Side-chain recognition between an antibody Fv and CheW

The target is the chemotaxis protein CheW from Desulfatirhabdium butyrativorans: MDVLTFQVGGEWYGLDAGIVHRVVEEYAVYPVPMMPMFYKGLLFYRGDLYDVIDLGVLLGSKPATGSRLMLFRWRHHAMAFLADVIGSIRLLEDRSKDRIVLETGEIVRILPMERWIERILNNGHGSGEIQADLPAGIG

The starting binder is an antibody Fv: VH: QVQLVQSGGGLVKPGGSLRLSCAASGFTDSNDTMSWIRQAPGKGLEWVSDIFTDSGETEYADFVKGRLTISRDNVKNSMYLHMNSLRVEDTAVYYCARFYFSKLVWGQGTLVTVSA VL: EIVMTQSPGTLSLSPGETATLSCRASQMLNFRSLAWYQQRRGQAPRLLIYGAFIRDTDTPDRFRGSGSGTDFILTISRLEPEDFAVYYCQYPGIYSLTFGQGTKLEIK

Heavy-chain and light-chain residues carry the prefixes H: and L:, and target residues carry none. Numbering is sequential along each chain. All structures and outcomes here come from a computational model and, however plausible, have not been checked by experiment.

The site combines the target's R75–H76 turn, a strand bearing D48, L49 and D51, a greasy loop around V32 and M35, and a helix from E114 to L121. At the start, CDR-H2 and CDR-L3 flank the turn, CDR-H3 meets D48, and CDR-L1 lies across D51 and the loop. Each mutant is compared with the running best, initially the starting Fv.

The first mutant combines H:D50K in CDR-H2 with H:F101T in CDR-H3. It is expected to be a much weaker binder. The aspartate hydrogen-bonds to H76 and the phenylalanine rests against G47 and D48, but the mutant cannot be placed reliably. A positive charge near R75 and the loss of a broad ring are both plausible causes.

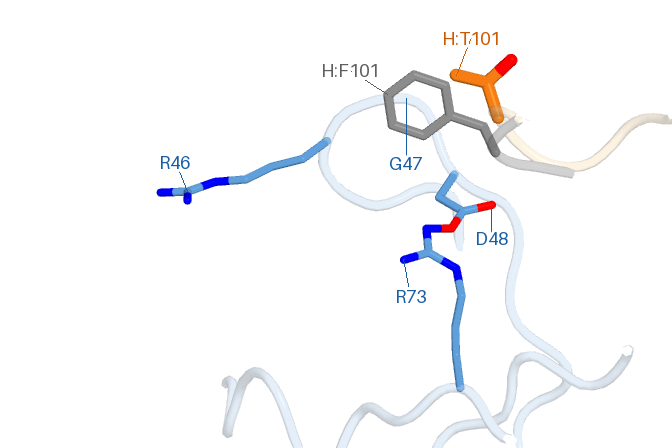
H:F101T near G47 and D48, with the mutant overlaid on the earlier pose; in close-ups the old side chain is gray, the new one orange and target residues blue. Each close-up shows one of several predicted models, with close polar atoms joined by dashes; a bond that most other predictions lack is treated as absent in the text.

H:D50S with H:F52M, both in CDR-H2, is strongly disfavored by the calculation. Serine shortens the hydrogen-bond partner of H76, while flexible methionine replaces a ring lying against R75 and H76. The model finds no dependable arrangement, leaving the share of each substitution unknown.

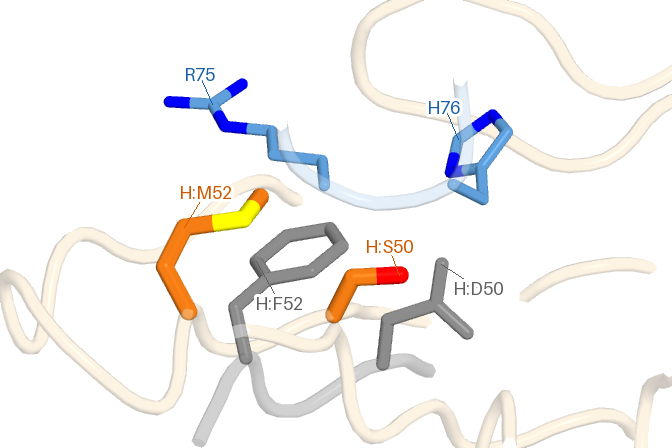
H:D50S and H:F52M beside R75 and H76.

When H:D50S is paired with H:E59Y, predicted affinity is about the same. The hydrogen bond to H76 disappears, and tyrosine only brushes R75 where glutamate formed a salt bridge. The Fv repositions, however, and H:D54 and H:S55 engage R75, which may compensate. H:D50 is thus replaceable in at least this setting.

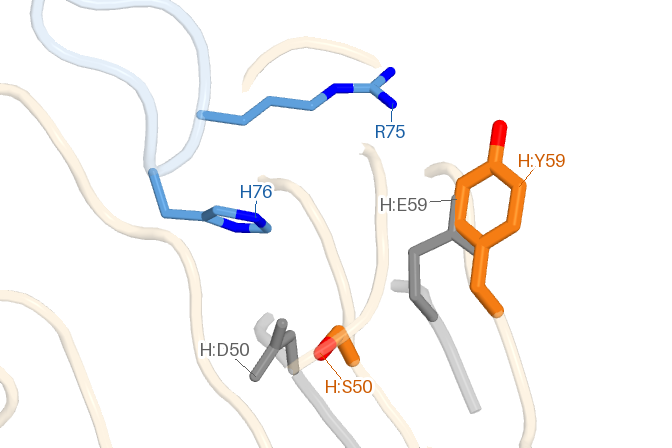
H:D50S and H:E59Y near R75 and H76.

For L:Q27M in CDR-L1 with L:L97H in CDR-L3, the predicted effect is negative. Methionine settles against L121 and H125, where glutamine only skimmed L121 and N122, and histidine keeps the leucine's contact with H76. Yet the backbone hydrogen bond from L:G93 to H77 is lost. A more polar neighbor for H76 may disturb CDR-L3 enough to outweigh the added contact.

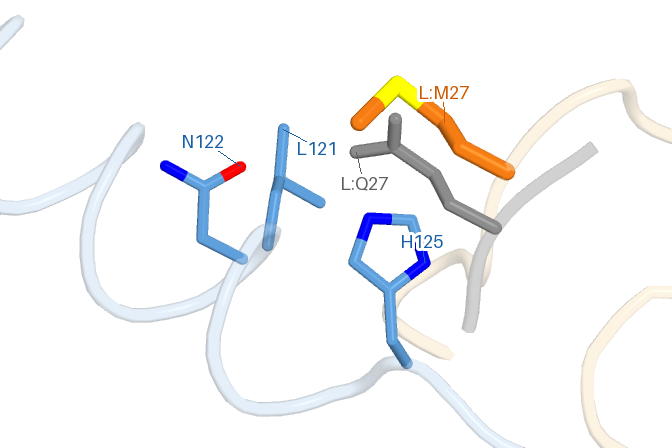
L:Q27M with L121, N122 and H125.

H:F52D with L:N30R in CDR-L1 is predicted to strengthen binding greatly, and the mutant becomes the running best. Where asparagine hydrogen-bonded to D51, arginine forms a salt bridge, also bonding to H77 and lying against Y39 and I120. Its long, charged side chain suits an acid with hydrophobic surroundings. H:D52 gives up the ring's contacts with R75 and H76, and the H:E59 salt bridge lapses. The contacts point to the arginine as the source of the gain, although it is not tested alone.

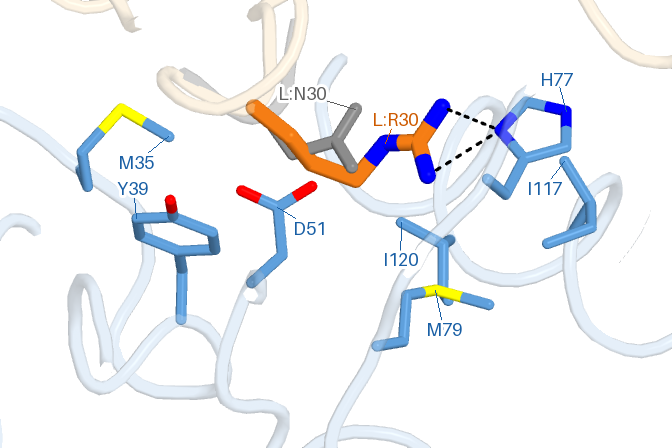
L:N30R among Y39, D51, H77 and I120.

With H:N31Y in CDR-H1 and L:G93P in CDR-L3, predicted affinity is far lower. The asparagine lies at the fringe of R73 and R75, while the glycine's backbone hydrogen-bonds to H77. No trustworthy complex emerges. Proline lacks an amide hydrogen and restricts the backbone, making it a likely culprit, though the bulky tyrosine may contribute.

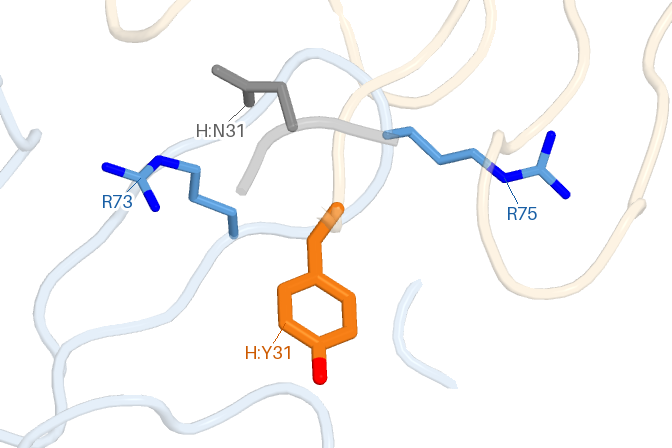
H:N31Y near R73 and R75, with the mutant overlaid on the earlier pose.

The calculation also strongly disfavors H:S35Q in CDR-H1 with L:Y95N in CDR-L3. The tyrosine spreads over W74, R75 and E114 and bonds to H76 through its backbone, and the serine sits at the edge of H76. The mutant's placement is uncertain. Asparagine probably cannot cover the same surface, and glutamine may crowd the histidine.

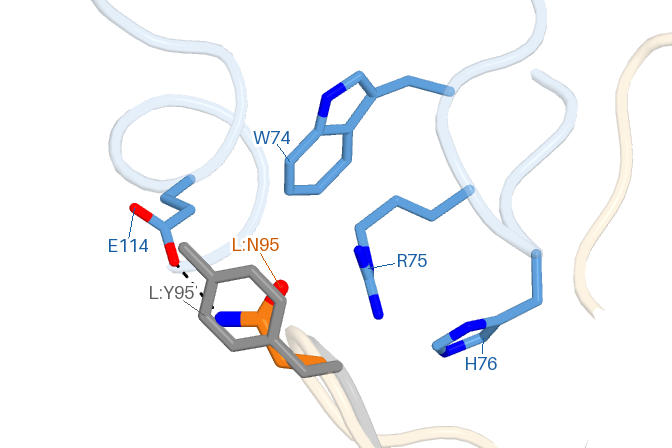
L:Y95N beside W74, R75, H76 and E114.

The mutant carrying L:L29I in CDR-L1 and L:P92S in CDR-L3 is expected to be a weaker binder. Position 29 is marginal with either side chain, but proline rests against H76 and H77, whereas serine only grazes H76. The Fv moves, and L:M28 leaves P36 and G124 for H125. Losing the proline's surface and rigidity may account for the decline.

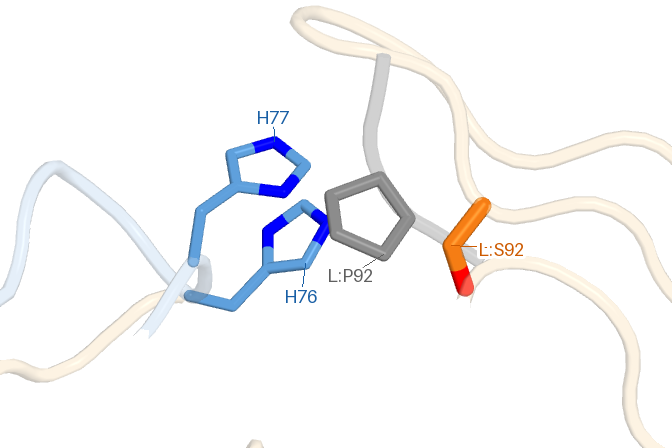
L:P92S next to H76 and H77.

For L:F31L with L:R32L, both in CDR-L1, the predicted effect is positive, and this pair is carried forward. The binder resettles and the loop changes partners. Position 31 leaves V32, M35 and L42 for a patch that includes M79, I120 and L121, and L:L32 takes over the vacated surface. The arginine's salt bridge to D48 and its bonds to the L49 and H76 backbones are lost, while the main-chain bond to D51 survives. Covering both hydrophobic patches apparently repays those polar losses.

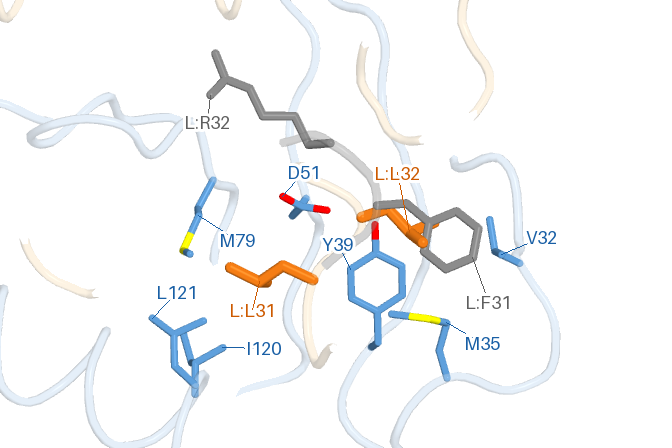
L:F31L and L:R32L among V32, M35, D51, M79, I120 and L121.

H:E57N in CDR-H2 with L:I94F in CDR-L3 is predicted to weaken binding. The glutamate's salt bridge to R75 gives way to a backbone hydrogen bond. Phenylalanine reaches further along the helix, to I117 and L121, but position 94 loses its backbone bond to H77. The extra nonpolar contact seems insufficient to replace these polar interactions.

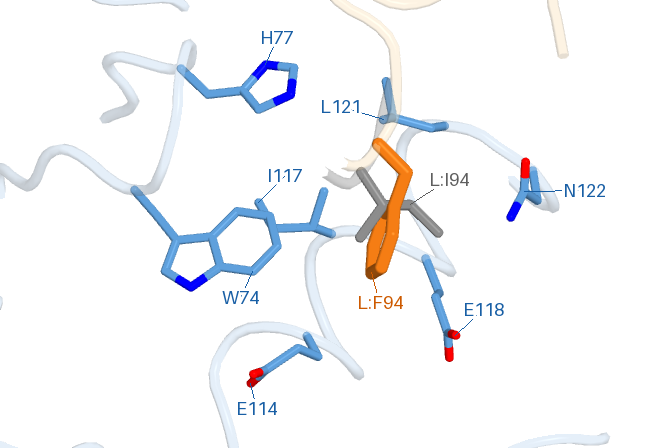
L:I94F with W74, H77 and the helix from E114 to N122.

Predicted affinity is higher with L:L32W and L:S33K in CDR-L1, giving a new running best. Tryptophan keeps V32, M35, L42 and the backbone bond to D51, and exchanges Y39 for P33. Lysine turns the serine's hydrogen bond to D51 into a salt bridge and also bonds to the backbones of L49 and A78. This restores a cation to the region that L:R32 once served, now beside a large hydrophobic ring. Either substitution, or both, could supply the gain.

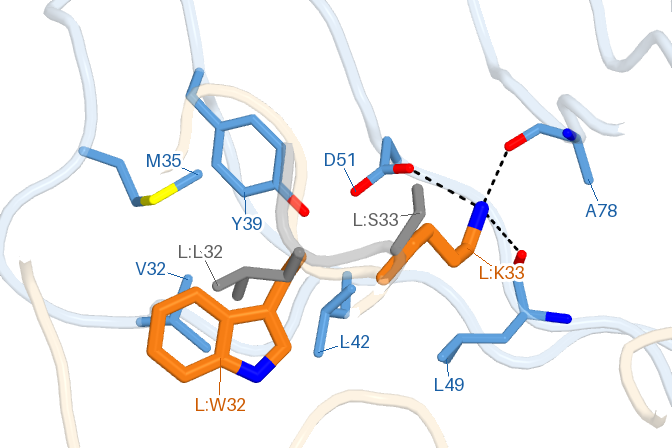
L:L32W and L:S33K with V32, M35, L42, L49, D51 and A78.

H:F101L together with the framework substitution L:Y50V is expected to give a much weaker binder. The phenylalanine covers G47 and D48, and the tyrosine leans on neighboring L49. With both rings gone, the model cannot settle on a complex. Smaller aliphatic side chains may fit this stretch poorly or give the binder's loops less support.

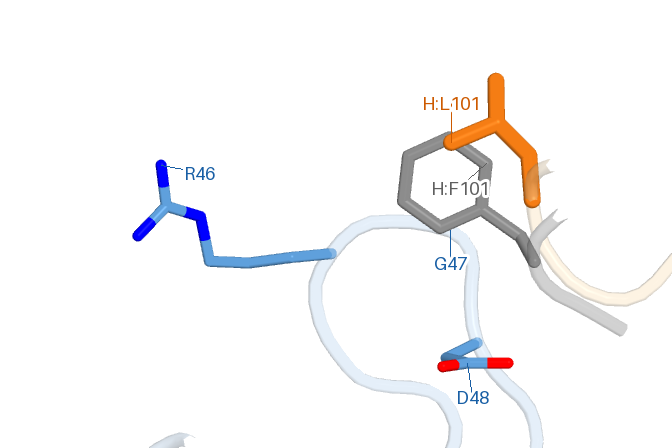
H:F101L near R46, G47 and D48, with the mutant overlaid on the earlier pose.

The predicted effect of H:F99L in CDR-H3 with L:F53Y in CDR-L2 is neutral, and the running best stays. Leucine maintains the contact with H76, suggesting that a ring is not required there. Tyrosine leaves Y30 and L42 and only skims P33, so that outlying contact appears to matter little, unless the two changes offset each other.

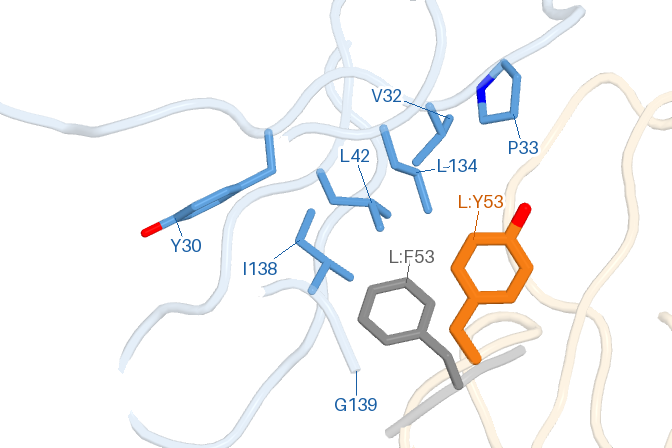
L:F53Y near Y30, P33 and L42.

H:F101V with the reversion L:L31F makes predicted affinity much lower. Valine still meets G47 and D48, but the adjacent H:S102 loses a hydrogen bond to D48, and L:F53 loses Y30. Phenylalanine keeps the leucine's partners and adds H77 and I117. More contact is no guarantee of a better fit: the ring may crowd this patch, or the branched valine may distort CDR-H3.

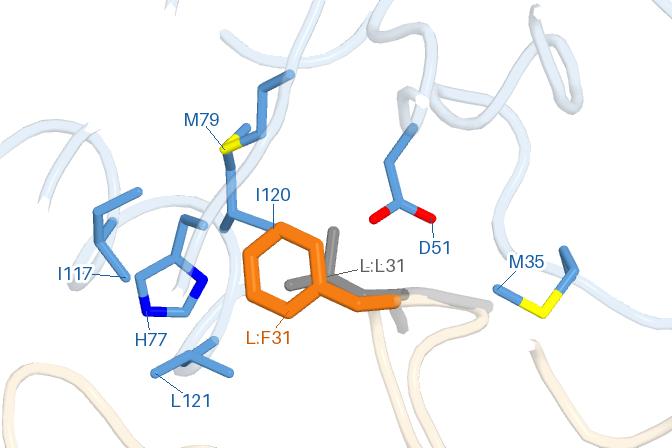
L:L31F among D51, H77, M79, I117, I120 and L121.

The pair H:T58D in CDR-H2 and L:G51Y in CDR-L2 is heavily disfavored by the calculation. Aspartate drops the threonine's slight contact with R75. Tyrosine, replacing a glycine at the margin of L49, reaches L42 and hydrogen-bonds to the target's D51. Meanwhile L:R30 loses P36 and trades its bond to the I120 backbone for one to R119, and L:M28 loses M34. The new ring may intrude on space that CDR-L1 already uses well.

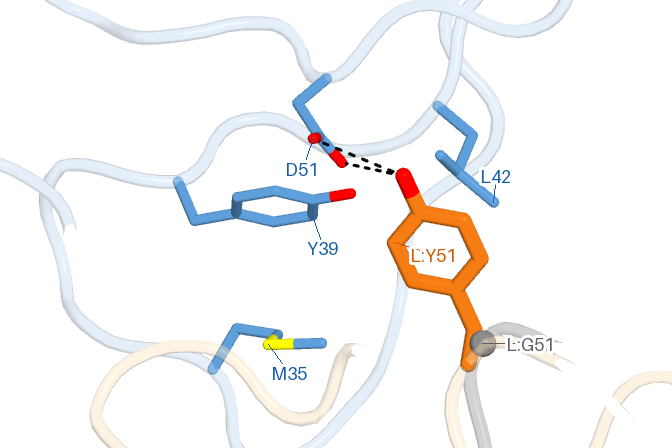
L:G51Y near M35, Y39, L42 and D51, with the previous binder overlaid on the new pose.

H:D52N with H:F101Y leaves predicted affinity essentially unchanged and is not retained. Position 52 goes from a faint contact with R75 to none that persists, and tyrosine covers G47 and D48 as phenylalanine does. Mutants with threonine, leucine or valine at H:101 all fare badly, so a flat ring seems preferred, although each of them carries a second substitution.

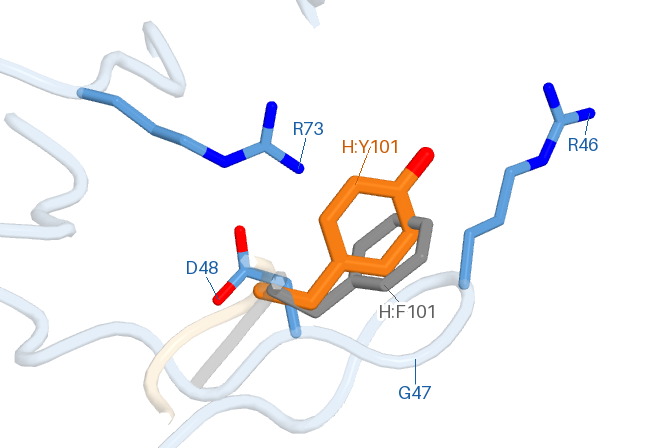
H:F101Y beside R46, G47, D48 and R73.

L:Y91W with L:S96V, both in CDR-L3, is predicted to weaken binding severely. Tryptophan loses the tyrosine's glancing contact with L121, and valine stays as peripheral to H76 as serine. Those small differences do not explain the outcome. L:R30 loses its bond to the I120 backbone, L:L31 loses M79 and L:M28 loses M34, suggesting that added bulk displaces the neighboring CDR-L1.

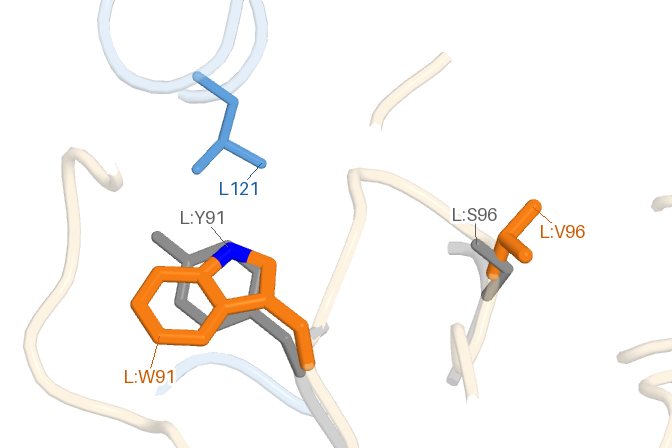
L:Y91W and L:S96V, with the target's L121.

The best design overall carries H:F52D, L:N30R, L:F31L, L:R32W and L:S33K. It is expected to be a much stronger binder than the starting Fv, and its interface is modelled with confidence.

Its sequences are: VH: QVQLVQSGGGLVKPGGSLRLSCAASGFTDSNDTMSWIRQAPGKGLEWVSDIDTDSGETEYADFVKGRLTISRDNVKNSMYLHMNSLRVEDTAVYYCARFYFSKLVWGQGTLVTVSA VL: EIVMTQSPGTLSLSPGETATLSCRASQMLRLWKLAWYQQRRGQAPRLLIYGAFIRDTDTPDRFRGSGSGTDFILTISRLEPEDFAVYYCQYPGIYSLTFGQGTKLEIK

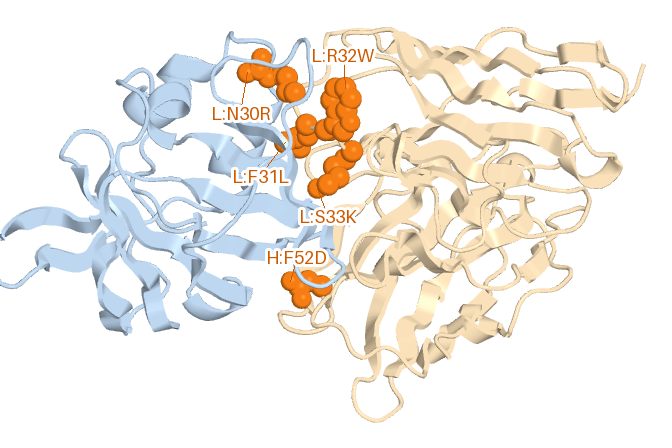
The final complex, with the target pale blue, the binder pale orange and side chains that differ from the start as orange spheres.

The predictions favor a CDR-L1 that combines hydrophobic cover with well-placed cations. L:R30 lies along P36, F38 and the helix end and bonds to the I120 backbone, while leucine at L:31 fits against M79, I120 and L121. A large nonpolar side chain at L:32 covers V32, M35 and L42, and lysine at L:33 pairs with D51. Around the turn, the favored arrangement has the acids H:D50 and H:E57 facing R75, with L:P92, L:G93, L:I94 and L:Y95 holding W74 through H77, partly by backbone hydrogen bonds. At G47 and D48, it has an aromatic ring at H:101 beside the hydrogen-bonding H:S102.

Because substitutions come in pairs, the cautions are provisional. The calculations argue against proline at L:93, lysine at H:50, loss of the rings at H:101, L:50 or L:95, and added bulk at L:51, L:91 or L:96. New contacts tend to be disfavored when they come at the cost of existing hydrogen bonds to H77, D48 or the I120 backbone.